# Reading a nanobody interface with a zinc-ribbon 15 protein

The target, a zinc-ribbon 15 domain-containing protein from Alphaproteobacteria (possibly one domain of it): MVANFNRLDDLRLASMNVKAECGNCGHVGIVDGPKLWRWFAIHRWDATMTKVADHMRCSVCRRHPTMLTPTETSPSMDFGPCSEAEWKAVVARLRR

The starting binder, a nanobody: EVQLLESGGGEVQPGGSLRLSCAASGFTFSSSTMSWYRQAPGKQREWVSTIYSGGSTYYAESVKGRFTISRDNAKNTLYLQMSSLRAEDTAVYYCAKAVIDFIIEGLDEDLYNYWGQGTLVTVKP

Predicted complex (target, then binder):
Amino acid sequence: MVANFNRLDDLRLASMNVKAECGNCGHVGIVDGPKLWRWFAIHRWDATMTKVADHMRCSVCRRHPTMLTPTETSPSMDFGPCSEAEWKAVVARLRR
Amino acid sequence: EVQLLESGGGEVQPGGSLRLSCAASGFTFSSSTMSWYRQAPGKQREWVSTIYSGGSTYYAESVKGRFTISRDNAKNTLYLQMSSLRAEDTAVYYCAKAVIDFIIEGLDEDLYNYWGQGTLVTVKP
């Protein structure tokens, strides 16, 4: 089977995470793929992989990452809501 | 537990200098990315400078050439040397330890850093 990871949706369905690399400073991080997908979904952003970096910045140099690749490696960071209540609170804020 | 304690704030005249310090504990300082942020009255907290564990430094355009970030890993201390201070530099300055590798748009600032309590810098008009 040819895995085609053009969208965050594809990574979510395959339970893959996102390896992000900053081309400016070389910083690397692993972002929770299903969580990132849900974050994009509630913000109604374009989840096409070529657009995902536009909503991300390197914590070291503040530039957009230059490579986003799927990985099975566990996330290196714990971002965003940790409970359904927290997710619902974010959605409520966004829909005002 | 992660603790960050800023000091060195105060009042200065325009053109003056201050050195801020941040005493860190509760984590491996030498392998951590550390930053300074500031918040002026009535404004959102803004990024000022970052120092990577390997020593590389980065600055917001508004402070480039006037501020220098540094670290002393033996003392678990982060520094910000500020010079040529202007009235618009008046703010509470926060030490921050990164908990994330990449900042995601829309994420609450409190969720992507551990924060100190802040130290006030006032540059007289």

The site includes a pocket lined by the target's Ala20, Cys22, His27, Gly29, Met56 and Cys58, a nonpolar patch around its Leu36, Trp39 and Phe79, and its loop from Ser59 to Arg62. The binder's CDR3 covers the pocket and patch, while CDR2 and framework residues help it hold the loop. Numbering is sequential along each chain and follows no antibody scheme.

All structures and binding outcomes here are computed, with no experimental measurements behind them. Each candidate carries one binder mutation and is compared with the parent, the best design so far.

## 1. I104V

In CDR3, Ile104 rests against the target's Leu36, Trp39, Met56 and Phe79. What happens when it is shortened to valine?

Prediction: Affinity is essentially unchanged, and the parent stays. Val104 loses the target's Met56 but keeps the other three partners, which appear to be enough.

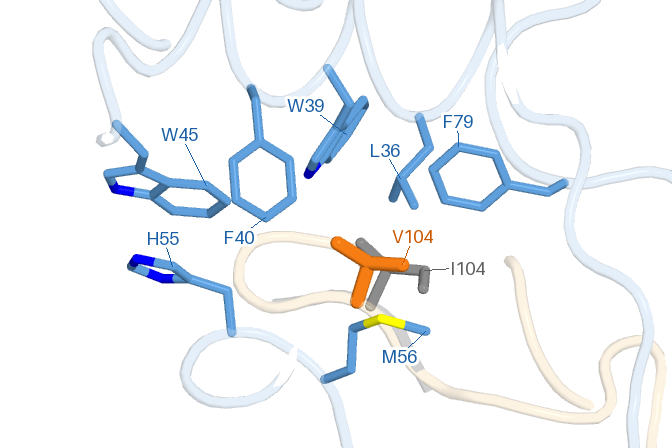
I104V near target Leu36, Trp39, Met56 and Phe79, with the old side chain gray, the new one orange and target residues blue. Throughout, dashed lines are the polar contacts of just the one model drawn; the text follows the consensus of the predictions, so the two can differ.

## 2. F102E

Phe102 of CDR3 fills the target pocket, touching Ala20, Cys22, His27, Met56 and their neighbors. Can glutamate take its place?

Prediction: The candidate is predicted to bind more weakly and is dropped. Its pose is too uncertain to read contacts from, but burying a charge in a largely nonpolar pocket is probably costly.

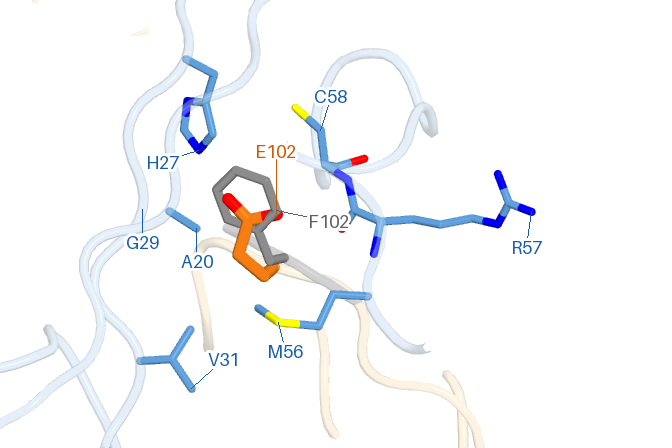
F102E with target Ala20, His27, Met56 and Cys58.

## 3. E105D

Glu105 of CDR3 lies against the target's Trp45 and His55, and hydrogen-bonds to His55 and, through its own backbone, to target Trp39. Does a shorter acid make a difference?

Prediction: The candidate comes out about level, so Glu105 stays. Aspartate makes the same contacts, which may explain the tie, although binder Ile104 slips away from target Trp39 and Met56.

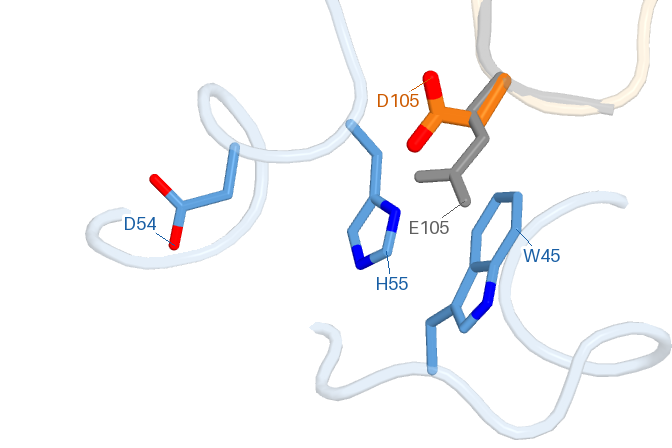
E105D beside target Trp45, Asp54 and His55.

## 4. I100L

Ile100 of CDR3 touches the target's Phe79, and its backbone hydrogen-bonds to target Ser59. How does its isomer leucine compare?

Prediction: The mutation is computed to be neutral and is not kept. Leu100 preserves both interactions and adds target Met77, while binder Tyr52 and Ile103 lose some packing. These changes may cancel out.

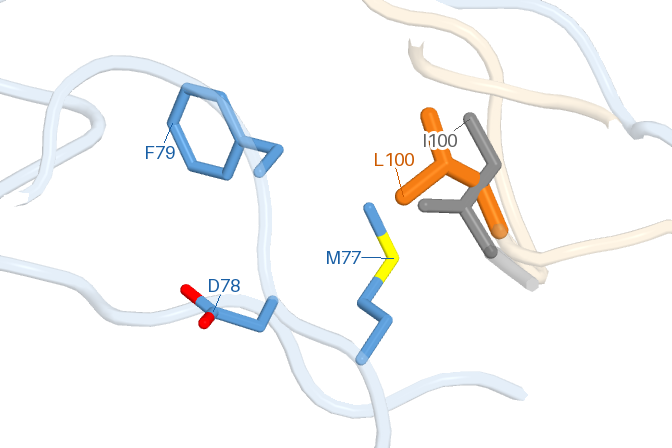
I100L near target Met77, Asp78 and Phe79.

## 5. L111K

Leu111 sits in CDR3 without any lasting contact with the target. Does lysine here matter?

Prediction: The candidate is predicted to bind more tightly and becomes the parent. Lys111 makes no stable contact either, but binder Glu109 gains a salt bridge to target Arg62. Binder Tyr112 also now meets target Phe79 and hydrogen-bonds to the backbone of target Gly80. A side chain better suited to water may let this stretch of CDR3 settle differently.

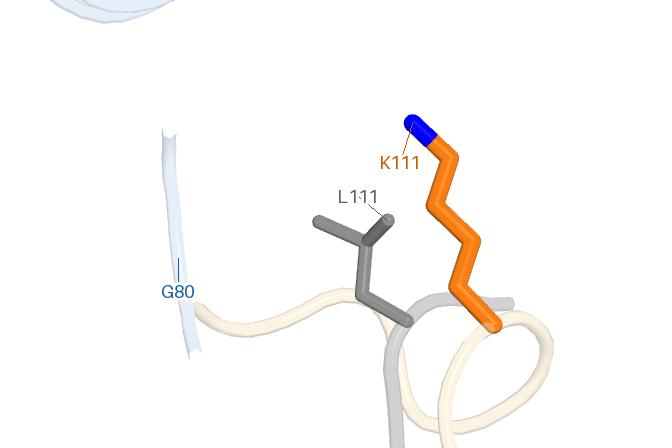
L111K with target Gly80.

## 6. I104W

Binder Ile104 still contacts the target's Leu36, Trp39, Met56 and Phe79. What does a much larger tryptophan do?

Prediction: Computed affinity hardly moves, and Ile104 stays. Trp104 trades the target's Met56 for its Val31 and Lys35 and keeps the rest, suggesting that the patch has spare room but offers little reward for filling it.

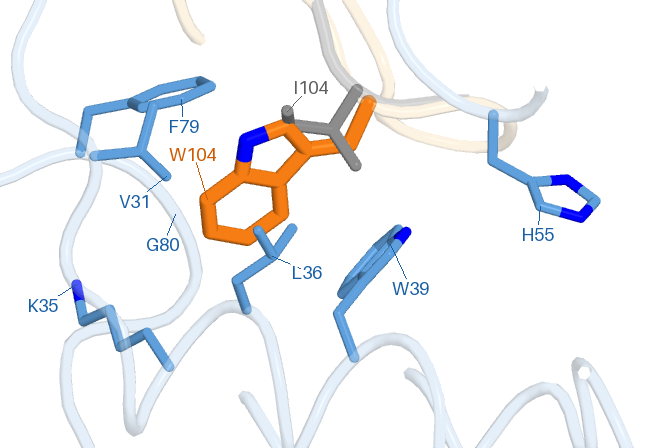
I104W among target Val31, Lys35, Leu36, Trp39 and Phe79.

## 7. F102T

Binder Phe102 reaches across the target pocket, from Ala20 and Cys22 to Met56 and Pro65. How does a small threonine fare?

Prediction: The two designs are computed to be roughly equal, and the parent stays. Thr102 touches only the target's Val31 and Met56, while binder Ile103 and Ile104 pick up target Arg57 and Val31, respectively. These gains may compensate. The result suggests that glutamate suffered more from its charge than from the missing ring.

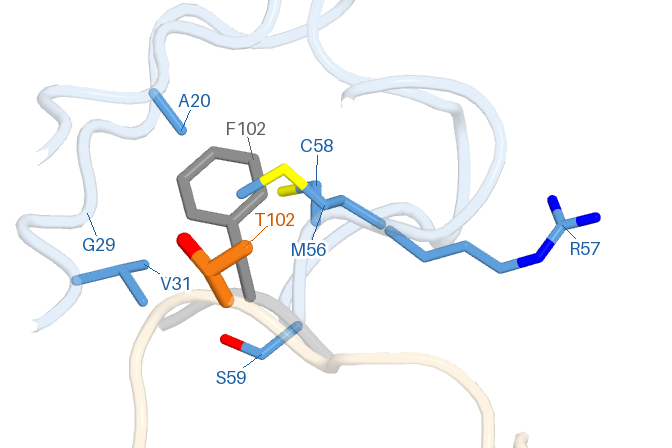
F102T with target Ala20, Val31, Met56 and Arg57.

## 8. L107K

Leu107 of CDR3 leans on the target's Trp39 and Phe79. What follows when this leucine becomes lysine?

Prediction: Predicted affinity decreases sharply, so Leu107 stays. No reliable pose emerges. A likely reason is that these two aromatic rings need a nonpolar partner, and lysine's charge is costly to shield from water.

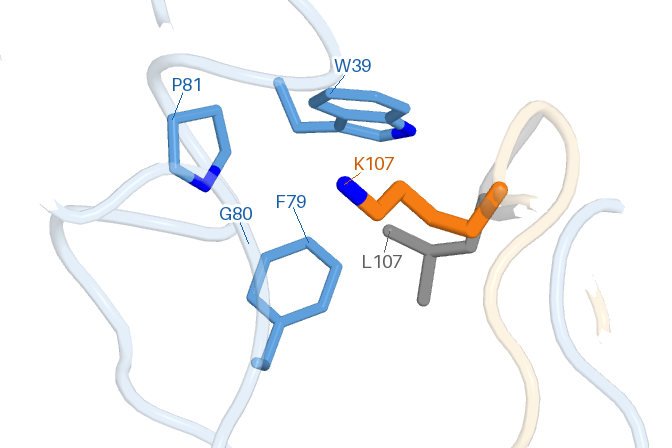
L107K beside target Trp39, Phe79 and Gly80.

## 9. I104Y

Binder Ile104 occupies the patch formed by target Leu36, Trp39, Met56 and Phe79. How does tyrosine suit it?

Prediction: The mutation is computed to be unfavorable and is dropped. Tyr104 exchanges the target's Met56 for Val31, and binder Tyr37, Trp47 and Thr50 lose contacts with target Arg62 or Val60. Size alone is an unlikely cause, since tryptophan is tolerated. The hydroxyl may fit poorly and shift the binder.

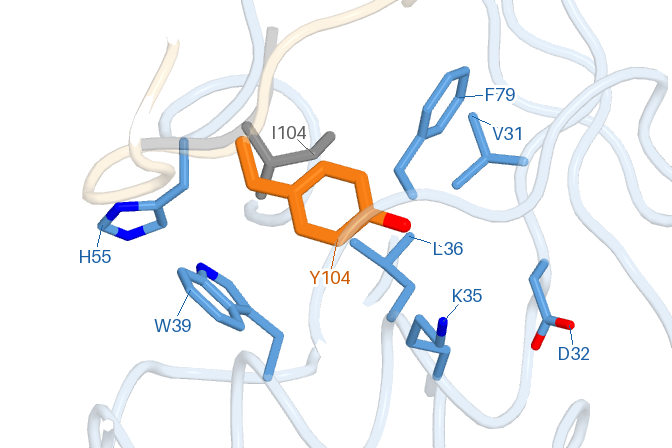
I104Y among target Val31, Leu36, Trp39 and Phe79.

## 10. E109R

Glu109 of CDR3 forms a salt bridge with the target's Arg62. What is the effect of arginine in its place?

Prediction: The candidate comes out behind in the prediction, and Glu109 stays. The new geometry is uncertain, but reversing the charge presumably replaces attraction with repulsion.

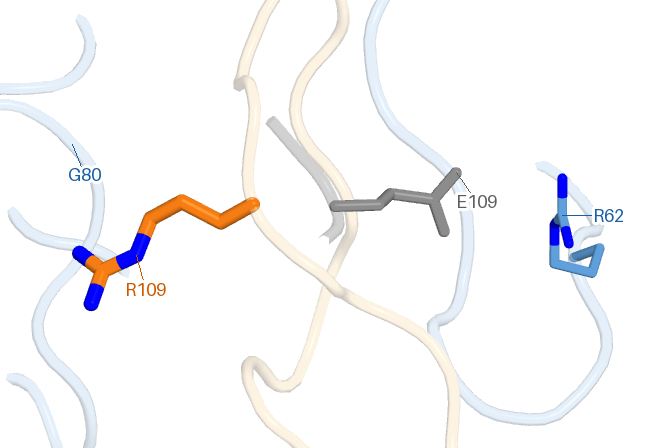
E109R with target Arg62 and Gly80.

## 11. T33I

In CDR1, Thr33 only grazes the target's Val60. Does isoleucine change anything?

Prediction: Predicted affinity increases, and T33I joins L111K in the parent. Ile33 sits firmly against target Val60, probably because a longer, wholly nonpolar side chain better matches that valine.

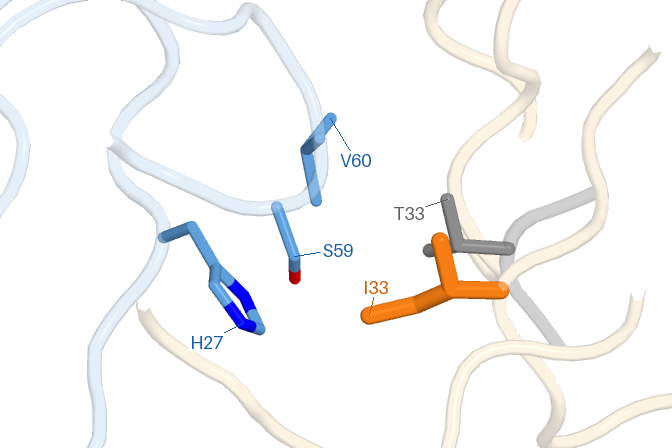
T33I near target His27, Ser59 and Val60.

## 12. A98I

Ala98, at the start of CDR3, has no consistent partner on the target. What does the bulkier isoleucine do?

Prediction: The mutation is computed to be favorable and is carried forward. Ile98 merely brushes target Ser59, but binder Trp47 gains target Cys61 and binder Val99 gains target Met77. Binder Asp101 loses its hydrogen bond to target Ser76. The benefit may be indirect, with the added bulk bracing the base of CDR3.

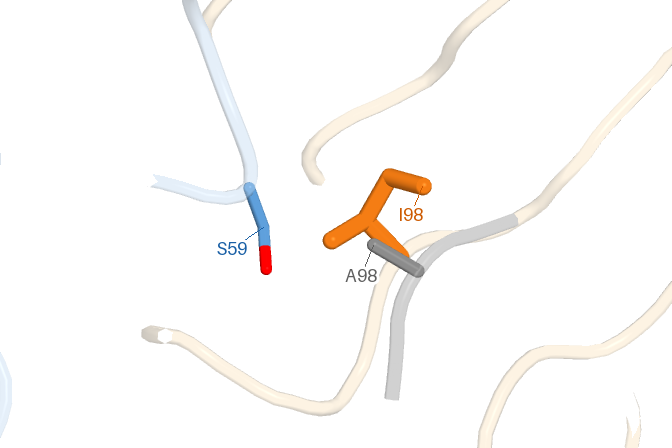
A98I with target Ser59.

## 13. D101W

Asp101 of CDR3 hydrogen-bonds to the target's His27, lies against its Gly29 and makes backbone bonds to its Ser59. Can tryptophan serve here?

Prediction: The candidate is predicted to bind far more weakly and is discarded. Trp101 keeps the backbone bonds and touches target His27, but no longer hydrogen-bonds to it. Binder Ile33, Tyr37 and Trp47 also lose contacts along the target loop. Both the missing polar bond and the bulk may contribute.

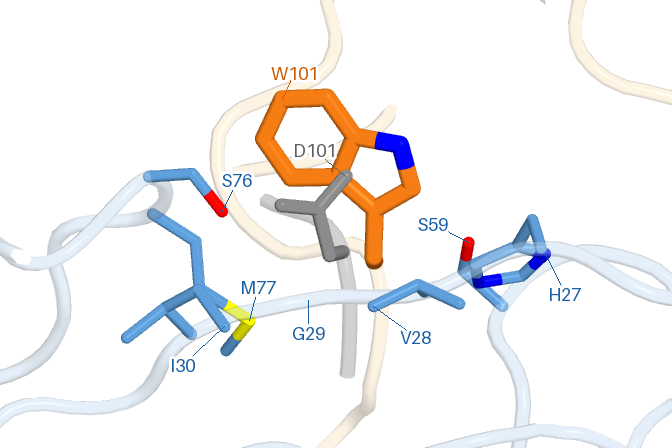
D101W near target His27, Gly29 and Ser59.

## 14. V99W

Val99 of CDR3 touches the target's Met77. How does tryptophan's broader surface compare?

Prediction: Predicted affinity decreases, so Val99 stays. Trp99 meets the same methionine and nothing new, and the contacts do not explain the loss.

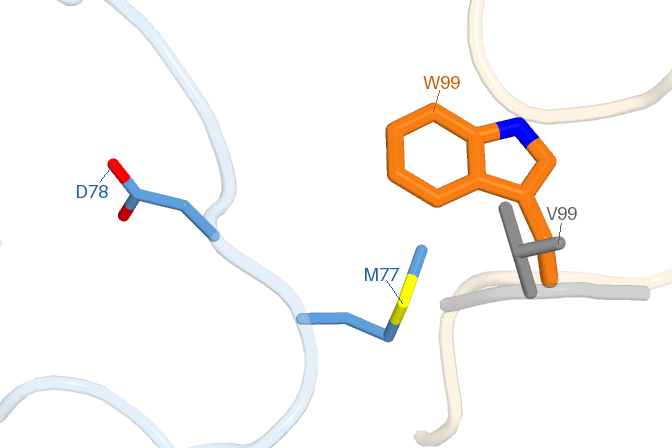
V99W beside target Met77 and Asp78.

## 15. Y52T

In CDR2, Tyr52 rests on the target's His27 and Val60 and, in this parent, hydrogen-bonds to His27. What happens with threonine?

Prediction: The candidate comes out far ahead in the prediction and becomes the parent. Thr52 retains only a glancing contact with target Val60, so the contacts do not account for the gain. The ring may have crowded its neighbors.

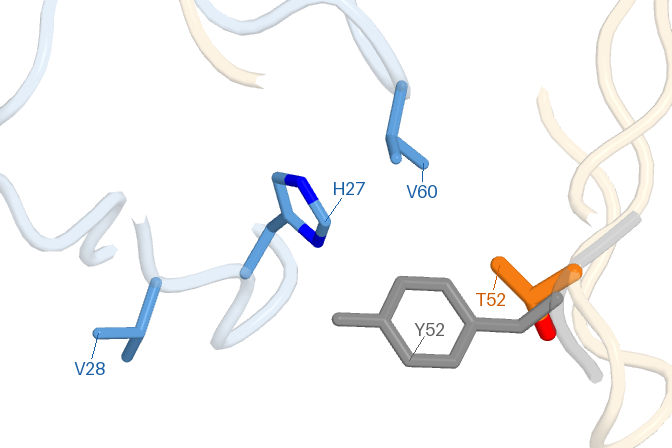
Y52T with target His27, Val28 and Val60.

## 16. D101L

Binder Asp101 still bonds to the target's His27 and Ser59 and touches its Gly29. How does leucine, similar in shape but nonpolar, perform?

Prediction: The mutation is computed to be strongly unfavorable, and Asp101 stays. Leu101 keeps the backbone bonds to target Ser59 but loses His27 and Gly29 entirely. Both replacements at this position remove the hydrogen bond to target His27, which points to the carboxylate as the important feature.

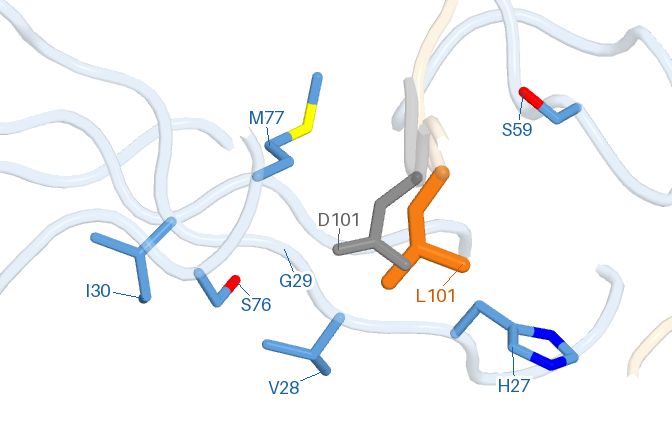
D101L near target His27, Gly29 and Ser59.

## 17. E105D

Binder Glu105 still engages the target's Trp39, Trp45 and His55. Does aspartate behave differently in the present parent?

Prediction: Predicted affinity again holds steady, and the parent stays. Asp105 reproduces every contact. Much of the bonding runs through the backbone, which may be why side-chain length matters little.

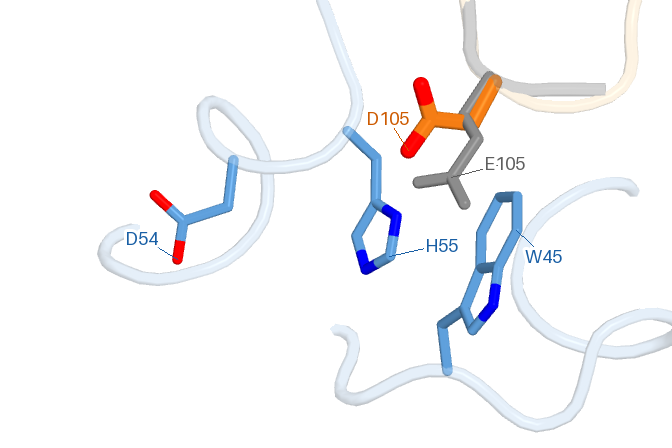
E105D beside target Trp45, Asp54 and His55.

## The best design and what the target wants

The best design carries T33I, Y52T, A98I and L111K. Its interface is modelled with confidence, and it is predicted to bind far more tightly than the start.

Its sequence: EVQLLESGGGEVQPGGSLRLSCAASGFTFSSSIMSWYRQAPGKQREWVSTITSGGSTYYAESVKGRFTISRDNAKNTLYLQMSSLRAEDTAVYYCAKIVIDFIIEGLDEDKYNYWGQGTLVTVKP

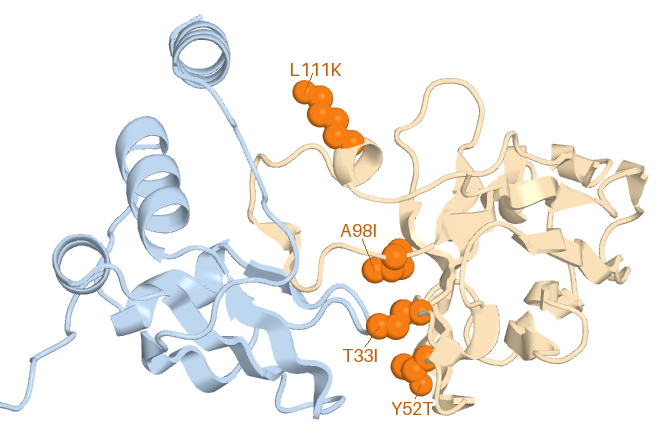
The whole final complex, with the target pale blue, the binder pale orange and side chains that differ from the start as orange spheres.

The predictions favor an interface carried by CDR3, whose backbone bonds to the target's His55, Arg57 and Ser59. The side chains that appear to matter most are binder Asp101, bonding to target His27, and a nonpolar Leu107 against target Phe79. An acid at binder position 109 suits target Arg62.

Around this core, the predictions favor a nonpolar Ile33 against target Val60, together with a small Thr52, a bulkier Ile98 and a polar Lys111 on the binder. The last three help while making little or no direct contact. Other binder positions allow a choice: phenylalanine or threonine at 102, isoleucine, valine or tryptophan at 104, isoleucine or leucine at 100, and either acid at 105.

The predictions advise against charge at binder positions 102 and 107, a hydrophobic replacement at 101, arginine at 109, tyrosine at 52 or 104, and tryptophan at 99.